# Antibody variants against the Ig-like domain of obscurin-like protein 1

The target is an Ig-like domain of human obscurin-like protein 1.

Target sequence: PPVRVVAPEAAQTRVRSTPGGDLELVVHLSGPGGPVRWYKDGERLASQGRVQLEQAGARQVLRVQGARSGDAGEYLCDAPQDSRIFLVSVEEP

Starting antibody Fv, numbered sequentially along each chain: VH: QVQLQESGPGLVKPSETLSLTCTVSGFPVGTGSWHWVRQAPGKGLEWLGVIYGPRITNYNTPFTSRLTISVDTSKNQFSLKLSSVTAADTAVYYCARAKQMGLAHWGQGTLVTVSS VL: EIVLTQSPDFQSVTPKEKVTITCRASQSVENYLHWYQQKPDQSPKLLIKHASTLVSGIPSRFSGSGSGTDFTLTINSLEAEDAATYYCQQLADDVSTFGQGTKLEIK

In silico complex, binder last:
């Protein structure tokens, strides 16, 4: 059966991070399905360098350690029949 | 390199549906952020809407009942349909790709005239 | 709807001068504010993203500043090729909007 996103409920979420802090984007699925795919500005992400993709049951997490201005952008979490977009900015405190 | 090119009829009759396609090369359309923007002759830019990936859409408020933006991944295209057009819809129509939420790549634009 | 009001609508300027264009939002857009340049018969070109980040390849004479509701685009030493119309755009709301534009002419 297809897995859906249950949180965040809104299709779009705006996220603000400060420089040097960690960026964390979390999606909760309707069951321990997956995997999901993560994209930034349309390009597929993988666990590499500062970027870590994690899953624990129905919880799917993207982390970017030590956020910088270049980490701003559009992050898509894509499951087979559901998606969420995170619009990320990085602001000076 | 990412390239965008608008295509579609340059003349549309009032009350009909304006239909445009943006052909994307150098980047897969199914995961990107794709915008439509128009500019009436002698006027400023007007944002029409966006599609994120294949299914998440937002439309500018005056257009919510008339506008559909969709993606065709098999042809690597995204499209605009604007129903019930009037002369006020005469404009140059641009497709664009967002990167870091800024519209970094633009098509050349195509003029659509609404006239009997 | 978030309204962006630019000032001035039009300005005639001399090369080498410093030029300042402002964009005021009707409510806070944080730093979700971008600047574009458009020359006649051309597509717009992104200059500044997120209020102050210069896009790669854009000359360093261009800079942006501001957050919240008040934003400024500065051209520090104007060149002839900078004659164009400049637009701000916000994406802080689900519905994006552009300012009305500021046209710069040389002389």
């Amino acid at each position: 059966p297809p897995v859906r996103v249950v949180a965040p409920e809104a299709a779009q979420t705006r996220v603000r991070s400060t420089p040097g802090g960690d960026l964390e984007l979390v999606v909760h699925l309707s069951g321990p399905g997956g995997p999901v795919r993560w994209y930034k500005d349309g390009e597929r992400l993988a666990s590499q360098g500062r970027v870590q993709l994690e899953q624990a049951g129905a919880r799917q997490v993207l982390r970017v350690q030590g956020a910088r201005s270049g980490d701003a952008g559009e992050y898509l979490c894509d499951a087979p029949q559901d998606s969420r977009i995170f619009l990320v900015s990085v602001e000076e405190p | 390199q990412v390239q965008l090119q608008e295509s579609g009829p340059g003349l549309v009759k009032p009350s009909e549906t304006l239909s445009l396609t943006c052909t994307v090369s150098g980047f897969p359309v199914g995961t990107g952020s794709w915008h439509w923007v128009r500019q009436a002759p002698g006027k400023g830019l007007e944002w029409l809407g966006v599609i994120y990936g294949p299914r998440i859409t937002n439309y500018n408020t005056p257009f919510t009942s008339r506008l559909t933006i969709s993606v065709d991944t098999s042809k690597n295209q995204f499209s605009l349909k604007l129903s019930s057009v009037t002369a006020a819809d005469t404009a140059v129509y641009y497709c664009a790709r967002a990167k870091q939420m800024g519209l970094a790549h633009w098509g050349q634009g195509t003029l659509v005239t609404v006239s009997s | 709807e978030i309204v962006l009001t630019q000032s001035p609508d039009f300005q005639s300027v001399t090369p080498k001068e410093k030029v300042t264009i402002t964009c005021r939002a009707s409510q806070s857009v944080e730093n979700y504010l971008h600047w574009y340049q458009q020359k006649p018969d051309q597509s717009p070109k992104l200059l500044i993203k997120h209020a102050s980040t210069l896009v790669s390849g854009i000359p360093s004479r261009f800079s942006g500043s501001g957050s919240g509701t008040d934003f400024t685009l500065t051209i520090n030493s104007l060149e002839a090729e900078d004659a164009a119309t400049y637009y701000c755009q916000q994406l802080a709301d689900d519905v994006s909007t552009f300012g009305q534009g500021t046209k710069l002419e040389i002389k």

Every structure and binding outcome described here is a computational prediction, not a measurement.

## 1. A serine in CDR-H3

Heavy A98S comes out ahead of the starting design in the prediction. Heavy Ala98 only grazes target Glu74, whereas serine hydrogen-bonds to it. The hydroxyl probably helps by giving the carboxylate a partner while adding little bulk. This mutant becomes the template, the design on which further changes are made.

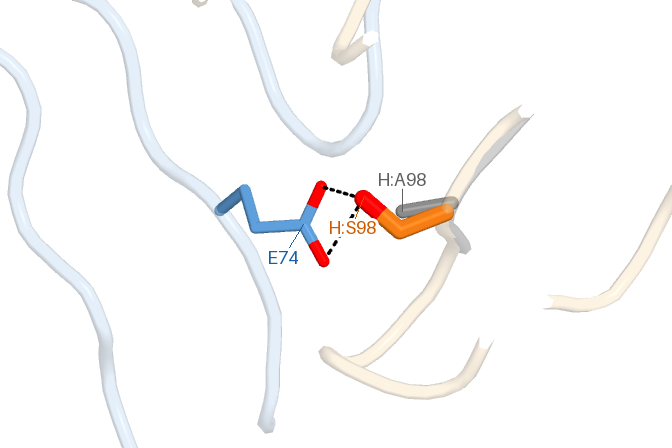
Heavy A98S beside target Glu74, with the old side chain gray, the new one orange and the target blue. Dashes in these pictures mark polar contacts in a single prediction; the text counts only contacts that most of the models share.

## 2. Changes in CDR-H2 and CDR-L3

Heavy Y52R with light L91T+D94Y falls behind the template in the prediction. Heavy Tyr52 lies against target Ile85 and Leu87; arginine leaves this hydrophobic patch and forms a salt bridge with target Glu74. Light Thr91 loses a backbone hydrogen bond to target Arg14, and light Tyr94 rests against target Gln12 instead of hydrogen-bonding to it. The whole pose shifts, and no single change can be blamed.

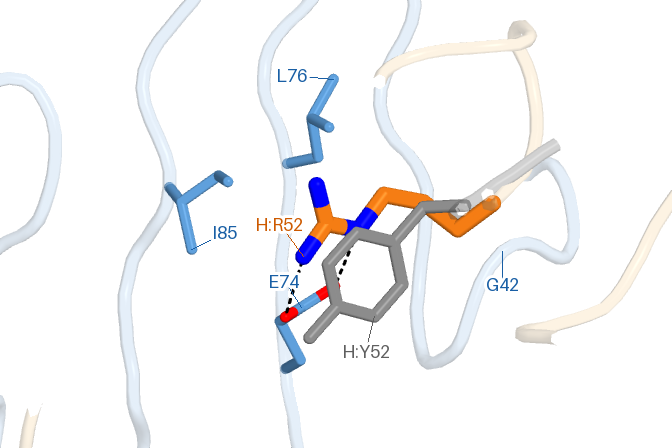
Heavy Y52R near target Gly42, Glu74, Leu76 and Ile85, with the old binder superimposed on the new pose.

## 3. An amide in CDR-L3

With light D94N, the prediction is about level, and the template stays. Asparagine preserves the hydrogen bond to target Gln12, suggesting that this contact needs no negative charge.

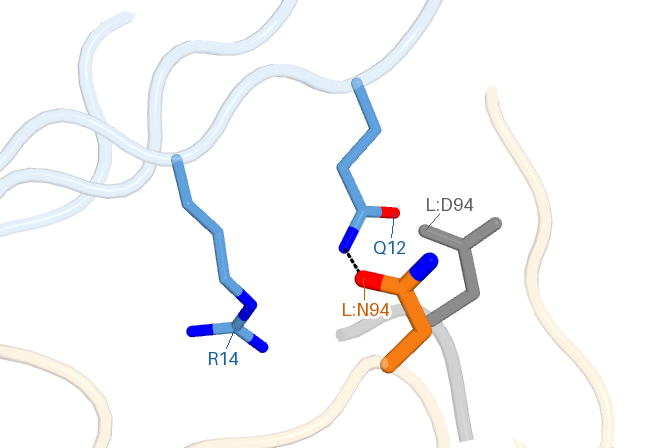
Light D94N with target Gln12 and Arg14.

## 4. Changes in CDR-H2, CDR-L1 and CDR-L3

Heavy N58D with light Y32F+L91T+D93S roughly ties with the template and is not kept. Heavy Asp58 still hydrogen-bonds to target Gln12, and light Phe32 still meets target Ser89. Light residues 91 and 93 hold target Arg14 through their backbones, which may explain why different side chains are tolerated.

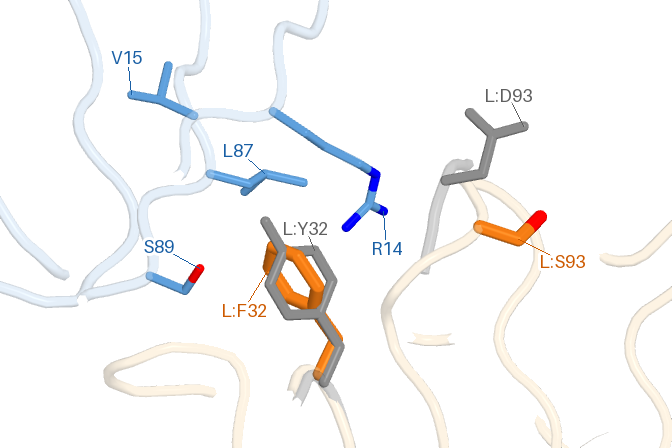
Light Y32F+D93S near target Arg14, Leu87 and Ser89.

## 5. An acid in CDR-L2

Light T53E comes out neither ahead nor behind, leaving the template in place. Neither residue contacts the target consistently, so the added charge probably has little to act on.

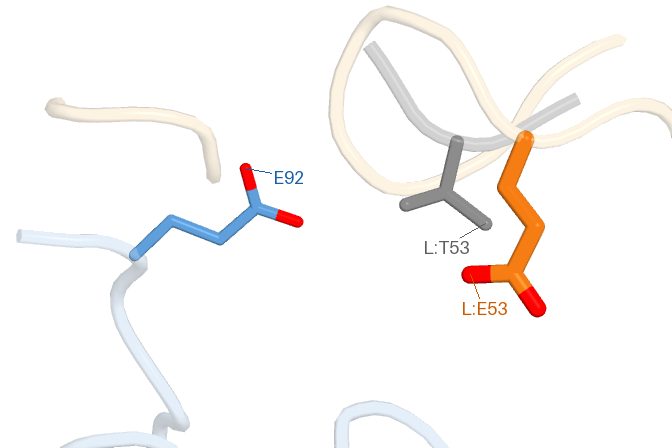
Light T53E with target Glu92.

## 6. Changes in the heavy loops and CDR-L2

Heavy T31Q+I56W+Q100D with light S52N comes out far behind in the prediction. The mutant cannot be placed reliably on the target, so its contacts are unknown. In the template, heavy Thr31 meets target Tyr39 and Gly42, heavy Ile56 fits against target Ala11 and Ser83 to Ile85, and heavy Gln100 hydrogen-bonds to target Asp41 and Gly70. Tryptophan may be too bulky, and aspartate may be repelled by target Asp41 and Glu74, but neither effect is isolated.

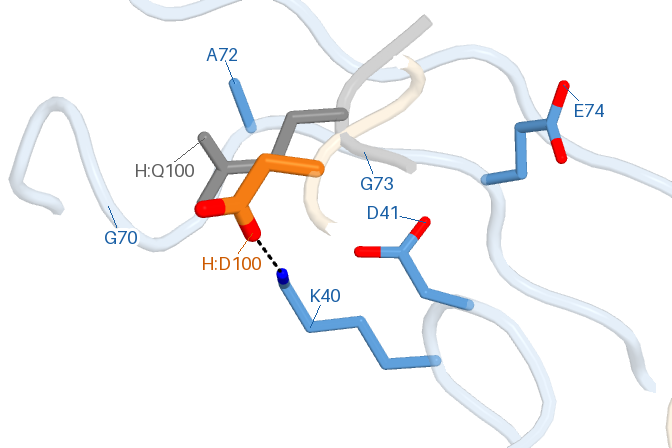
Heavy Q100D with target Asp41, Gly70, Ala72 and Glu74.

## 7. Changes in CDR-H1, CDR-H3 and CDR-L3

The prediction puts heavy T31Y+M101N with light D93E on a par with the template, which is retained. Heavy Tyr31 gives up target Gly42 but reaches Leu76 and hydrogen-bonds to Asp78. Heavy Asn101 loses methionine's packing against target Leu87, keeps its backbone bond to Glu74 and adds a bond to the backbone of Val88. These gains and losses plausibly cancel.

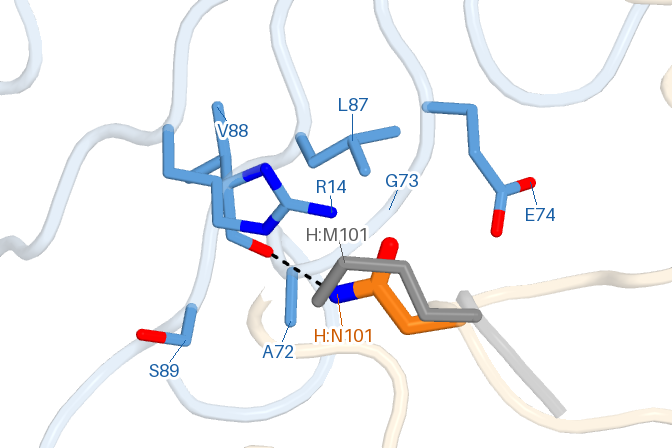
Heavy M101N among target Gly73, Glu74, Leu87 and Val88.

## 8. Charge changes in CDR-H2 and CDR-L3

Heavy P54R with light D93S+D94N moves ahead in the prediction and becomes the template. The contacts do not explain why. Heavy Arg54, like the proline, has no stable partner here, light Ser93 keeps the backbone bond to target Arg14, and light Asn94 only brushes target Gln12 and Arg14. A more positive binder might suit this site's several acidic residues, although light D94N alone makes no clear difference.

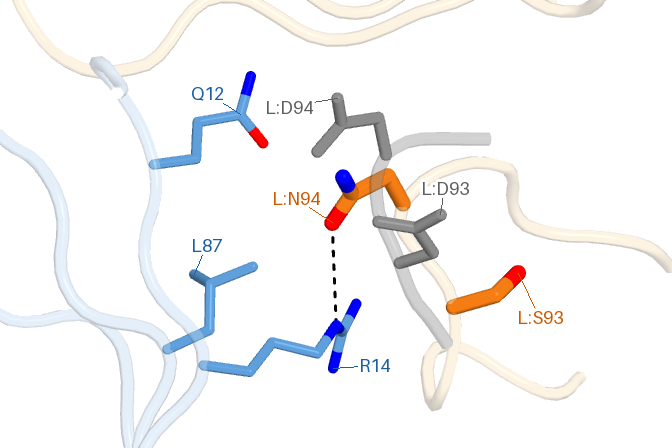
Light D93S+D94N near target Gln12, Arg14 and Leu87.

## 9. Smaller residues in CDR-H1, CDR-L1 and CDR-L3

Heavy S33G with light E30G+L91T finishes about even with the template and is set aside. Heavy Gly33 lacks the hydroxyl that bonds to target Glu74. Removing light Glu30 sacrifices a salt bridge with target Arg16 but also takes a negative charge away from target Glu91, so lost attraction may be offset by relieved repulsion.

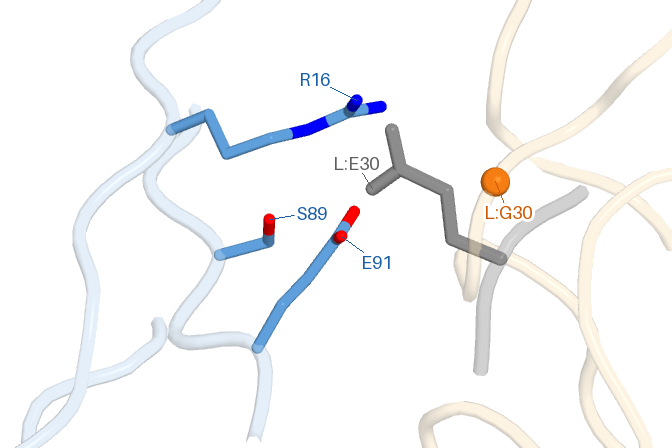
Light E30G with target Arg16, Ser89 and Glu91.

## 10. Changes in CDR-H3, CDR-L1 and CDR-L3

For heavy M101L with light E30G+Y32F+A92Y, the prediction is essentially unchanged, and the template stands. Heavy Leu101 covers target Glu74 and Leu87 much as methionine does. Light Phe32 loses tyrosine's hydrogen bond to the backbone of target Ser89, while both new aromatic rings lean on target Arg14. Added packing may compensate for the lost polar contacts.

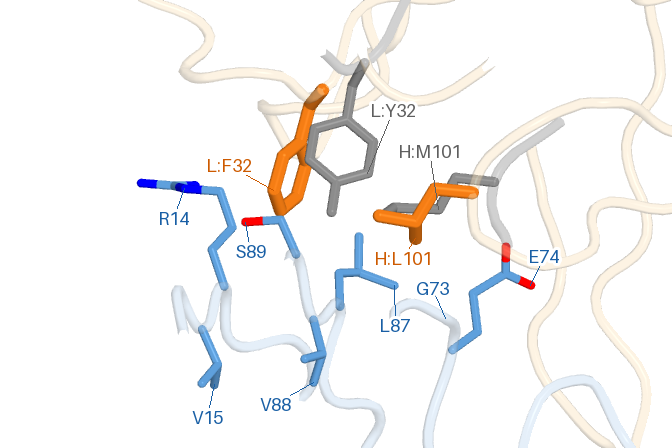
Light Y32F and heavy M101L near target Arg14, Glu74, Leu87 and Ser89.

## 11. An amide at light position 92

Light A92N comes out level in the prediction and is not carried forward. Backbone bonds from light residues 91 and 92 in CDR-L3 to target Arg14 disappear, but light Glu30 gains a salt bridge to it. The arginine appears able to exchange partners at little cost.

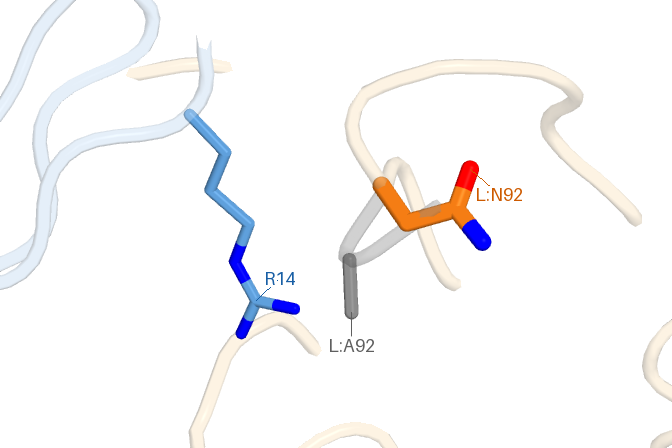
Light A92N beside target Arg14.

## 12. Changes in CDR-H3, CDR-L1 and CDR-L2

Heavy M101L with light E30G+Y32L+T53E edges slightly ahead in the prediction and becomes the template. Heavy Leu101 again sits against target Gly73, Glu74 and Leu87. Light Leu32 touches target Ser89 without tyrosine's hydrogen bond, light Gly30 removes both the bridge to target Arg16 and the like charge near Glu91, and light Glu53 hardly reaches target Ser69. Only Y32L has not already appeared in a level mutant, but the small gain may depend on the combination.

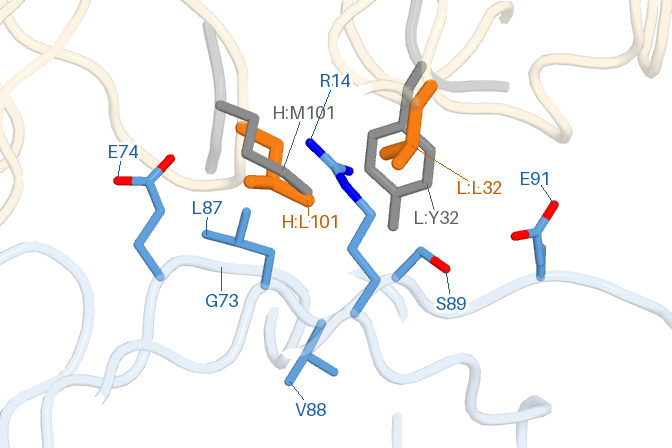
Heavy M101L and light Y32L among target Gly73, Glu74, Leu87 and Ser89.

## 13. Changes in CDR-H2, CDR-L2 and CDR-L3

Heavy T57R with light S52T+A92Y+N94D keeps pace with the template without replacing it. Light Asp94 forms a salt bridge with target Arg14, where asparagine makes a hydrogen bond, and also bonds to target Gln12. Light Tyr92 retains its backbone bond, and the other two new residues find no lasting partner. Aspartate and asparagine again seem interchangeable at light position 94.

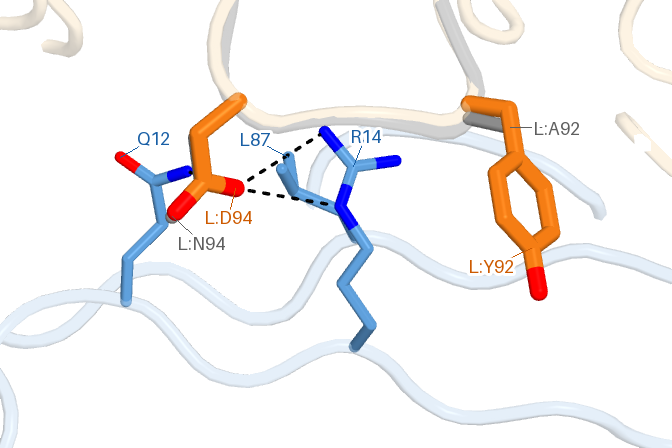
Light A92Y+N94D with target Gln12, Arg14 and Leu87.

## 14. A lysine in CDR-H2

The prediction barely separates heavy R54K from the template, so arginine stays. In this template heavy Arg54 forms a salt bridge with target Asp78, which lysine does not reproduce. Either that bridge contributes little, or a new one between heavy Arg97 and target Glu43 compensates.

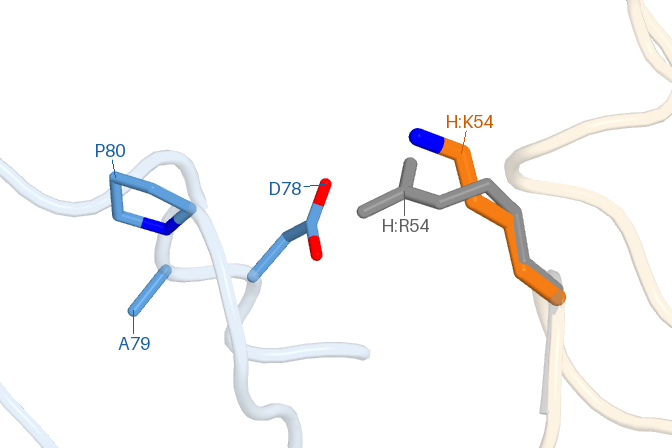
Heavy R54K near target Asp78, Ala79 and Pro80.

## 15. Changes in CDR-H2, CDR-H3 and CDR-L3

Heavy Y52R+S98A with light S93D+S96I ends up behind in the prediction. Heavy Arg52 bridges to target Glu74 and this time remains against Ile85 and Leu87, placing a charge beside hydrophobic side chains. Heavy Ala98 loses the hydrogen bond to target Glu74, while the light changes leave their own contacts as they were. Reversing the favorable A98S probably contributes. Y52R is also suspect, since both mutants carrying it fall behind, though it is never tested alone.

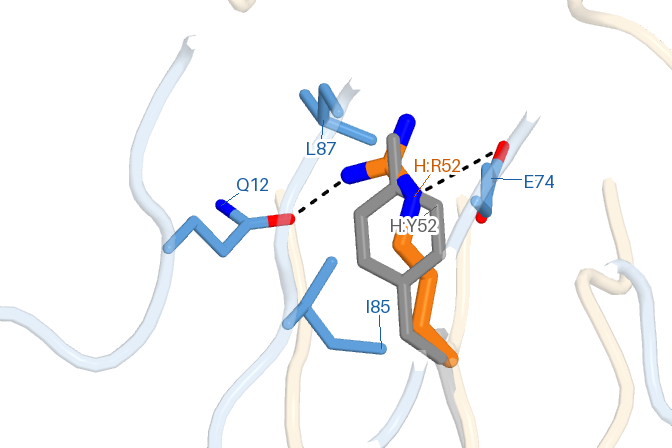
Heavy Y52R with target Gln12, Glu74, Ile85 and Leu87.

## 16. An arginine in CDR-H2

Heavy T57R alone comes out about level, and the template is kept. Both side chains merely skim target Gln12, which suggests a peripheral position.

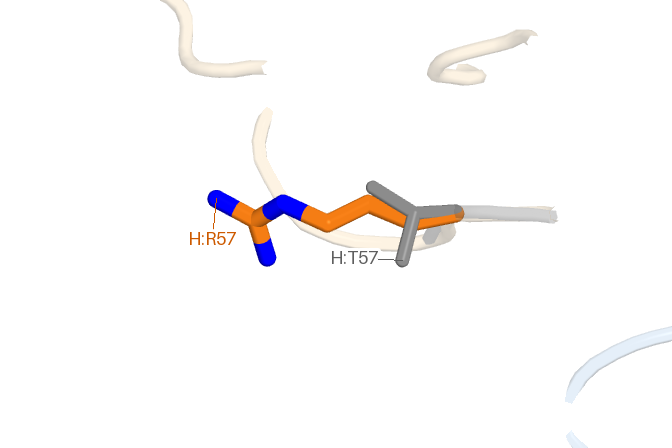
Heavy T57R, with no target residue close enough to draw.

## The resulting design

The best design is mutant 12, which comes out far ahead of the start in the prediction and has a confidently modelled interface. It carries heavy P54R+A98S+M101L and light E30G+Y32L+T53E+D93S+D94N.

Final sequences: VH: QVQLQESGPGLVKPSETLSLTCTVSGFPVGTGSWHWVRQAPGKGLEWLGVIYGRRITNYNTPFTSRLTISVDTSKNQFSLKLSSVTAADTAVYYCARSKQLGLAHWGQGTLVTVSS VL: EIVLTQSPDFQSVTPKEKVTITCRASQSVGNLLHWYQQKPDQSPKLLIKHASELVSGIPSRFSGSGSGTDFTLTINSLEAEDAATYYCQQLASNVSTFGQGTKLEIK

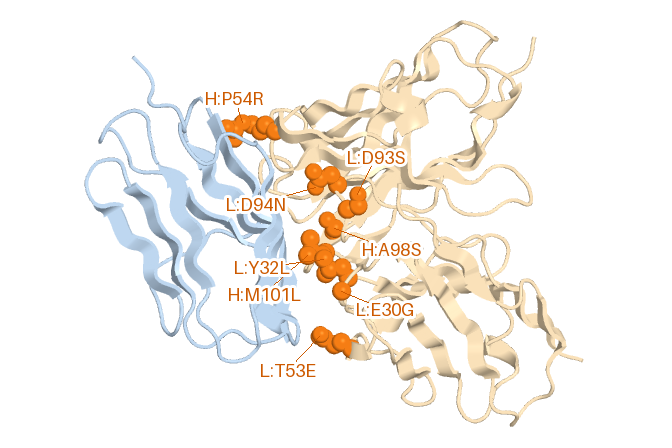
The final complex, with the target pale blue, the binder pale orange and side chains that differ from the start as orange spheres.

## What the target wants from a binder

The predictions favor hydrogen-bond donors around target Glu74, supplied by heavy Ser33, Ser98 and the backbone of residue 101. Ser98 is the only gain traced to a single change. They also favor hydrophobic cover for target Ile85 and Leu87, from an aromatic heavy Tyr52 and aliphatic heavy Ile56 and Leu101, although position 101 tolerates methionine or, in combination, asparagine. Heavy Phe27, Thr31, Arg97, Lys99 and Gln100 hold the target loop from Asp41 to Glu43.

The light chain is more permissive. Its residues 91 to 93 engage target Arg14 through the backbone and accept several side chains, position 94 takes asparagine or aspartate, and position 32 can meet target Ser89 with leucine or an aromatic ring.

The predictions argue against arginine at heavy 52, against losing the hydroxyl at heavy 98, and most strongly against the combination containing a bulky heavy Trp56 and an acidic heavy Asp100. An extra salt bridge is not by itself a reliable sign of better predicted binding.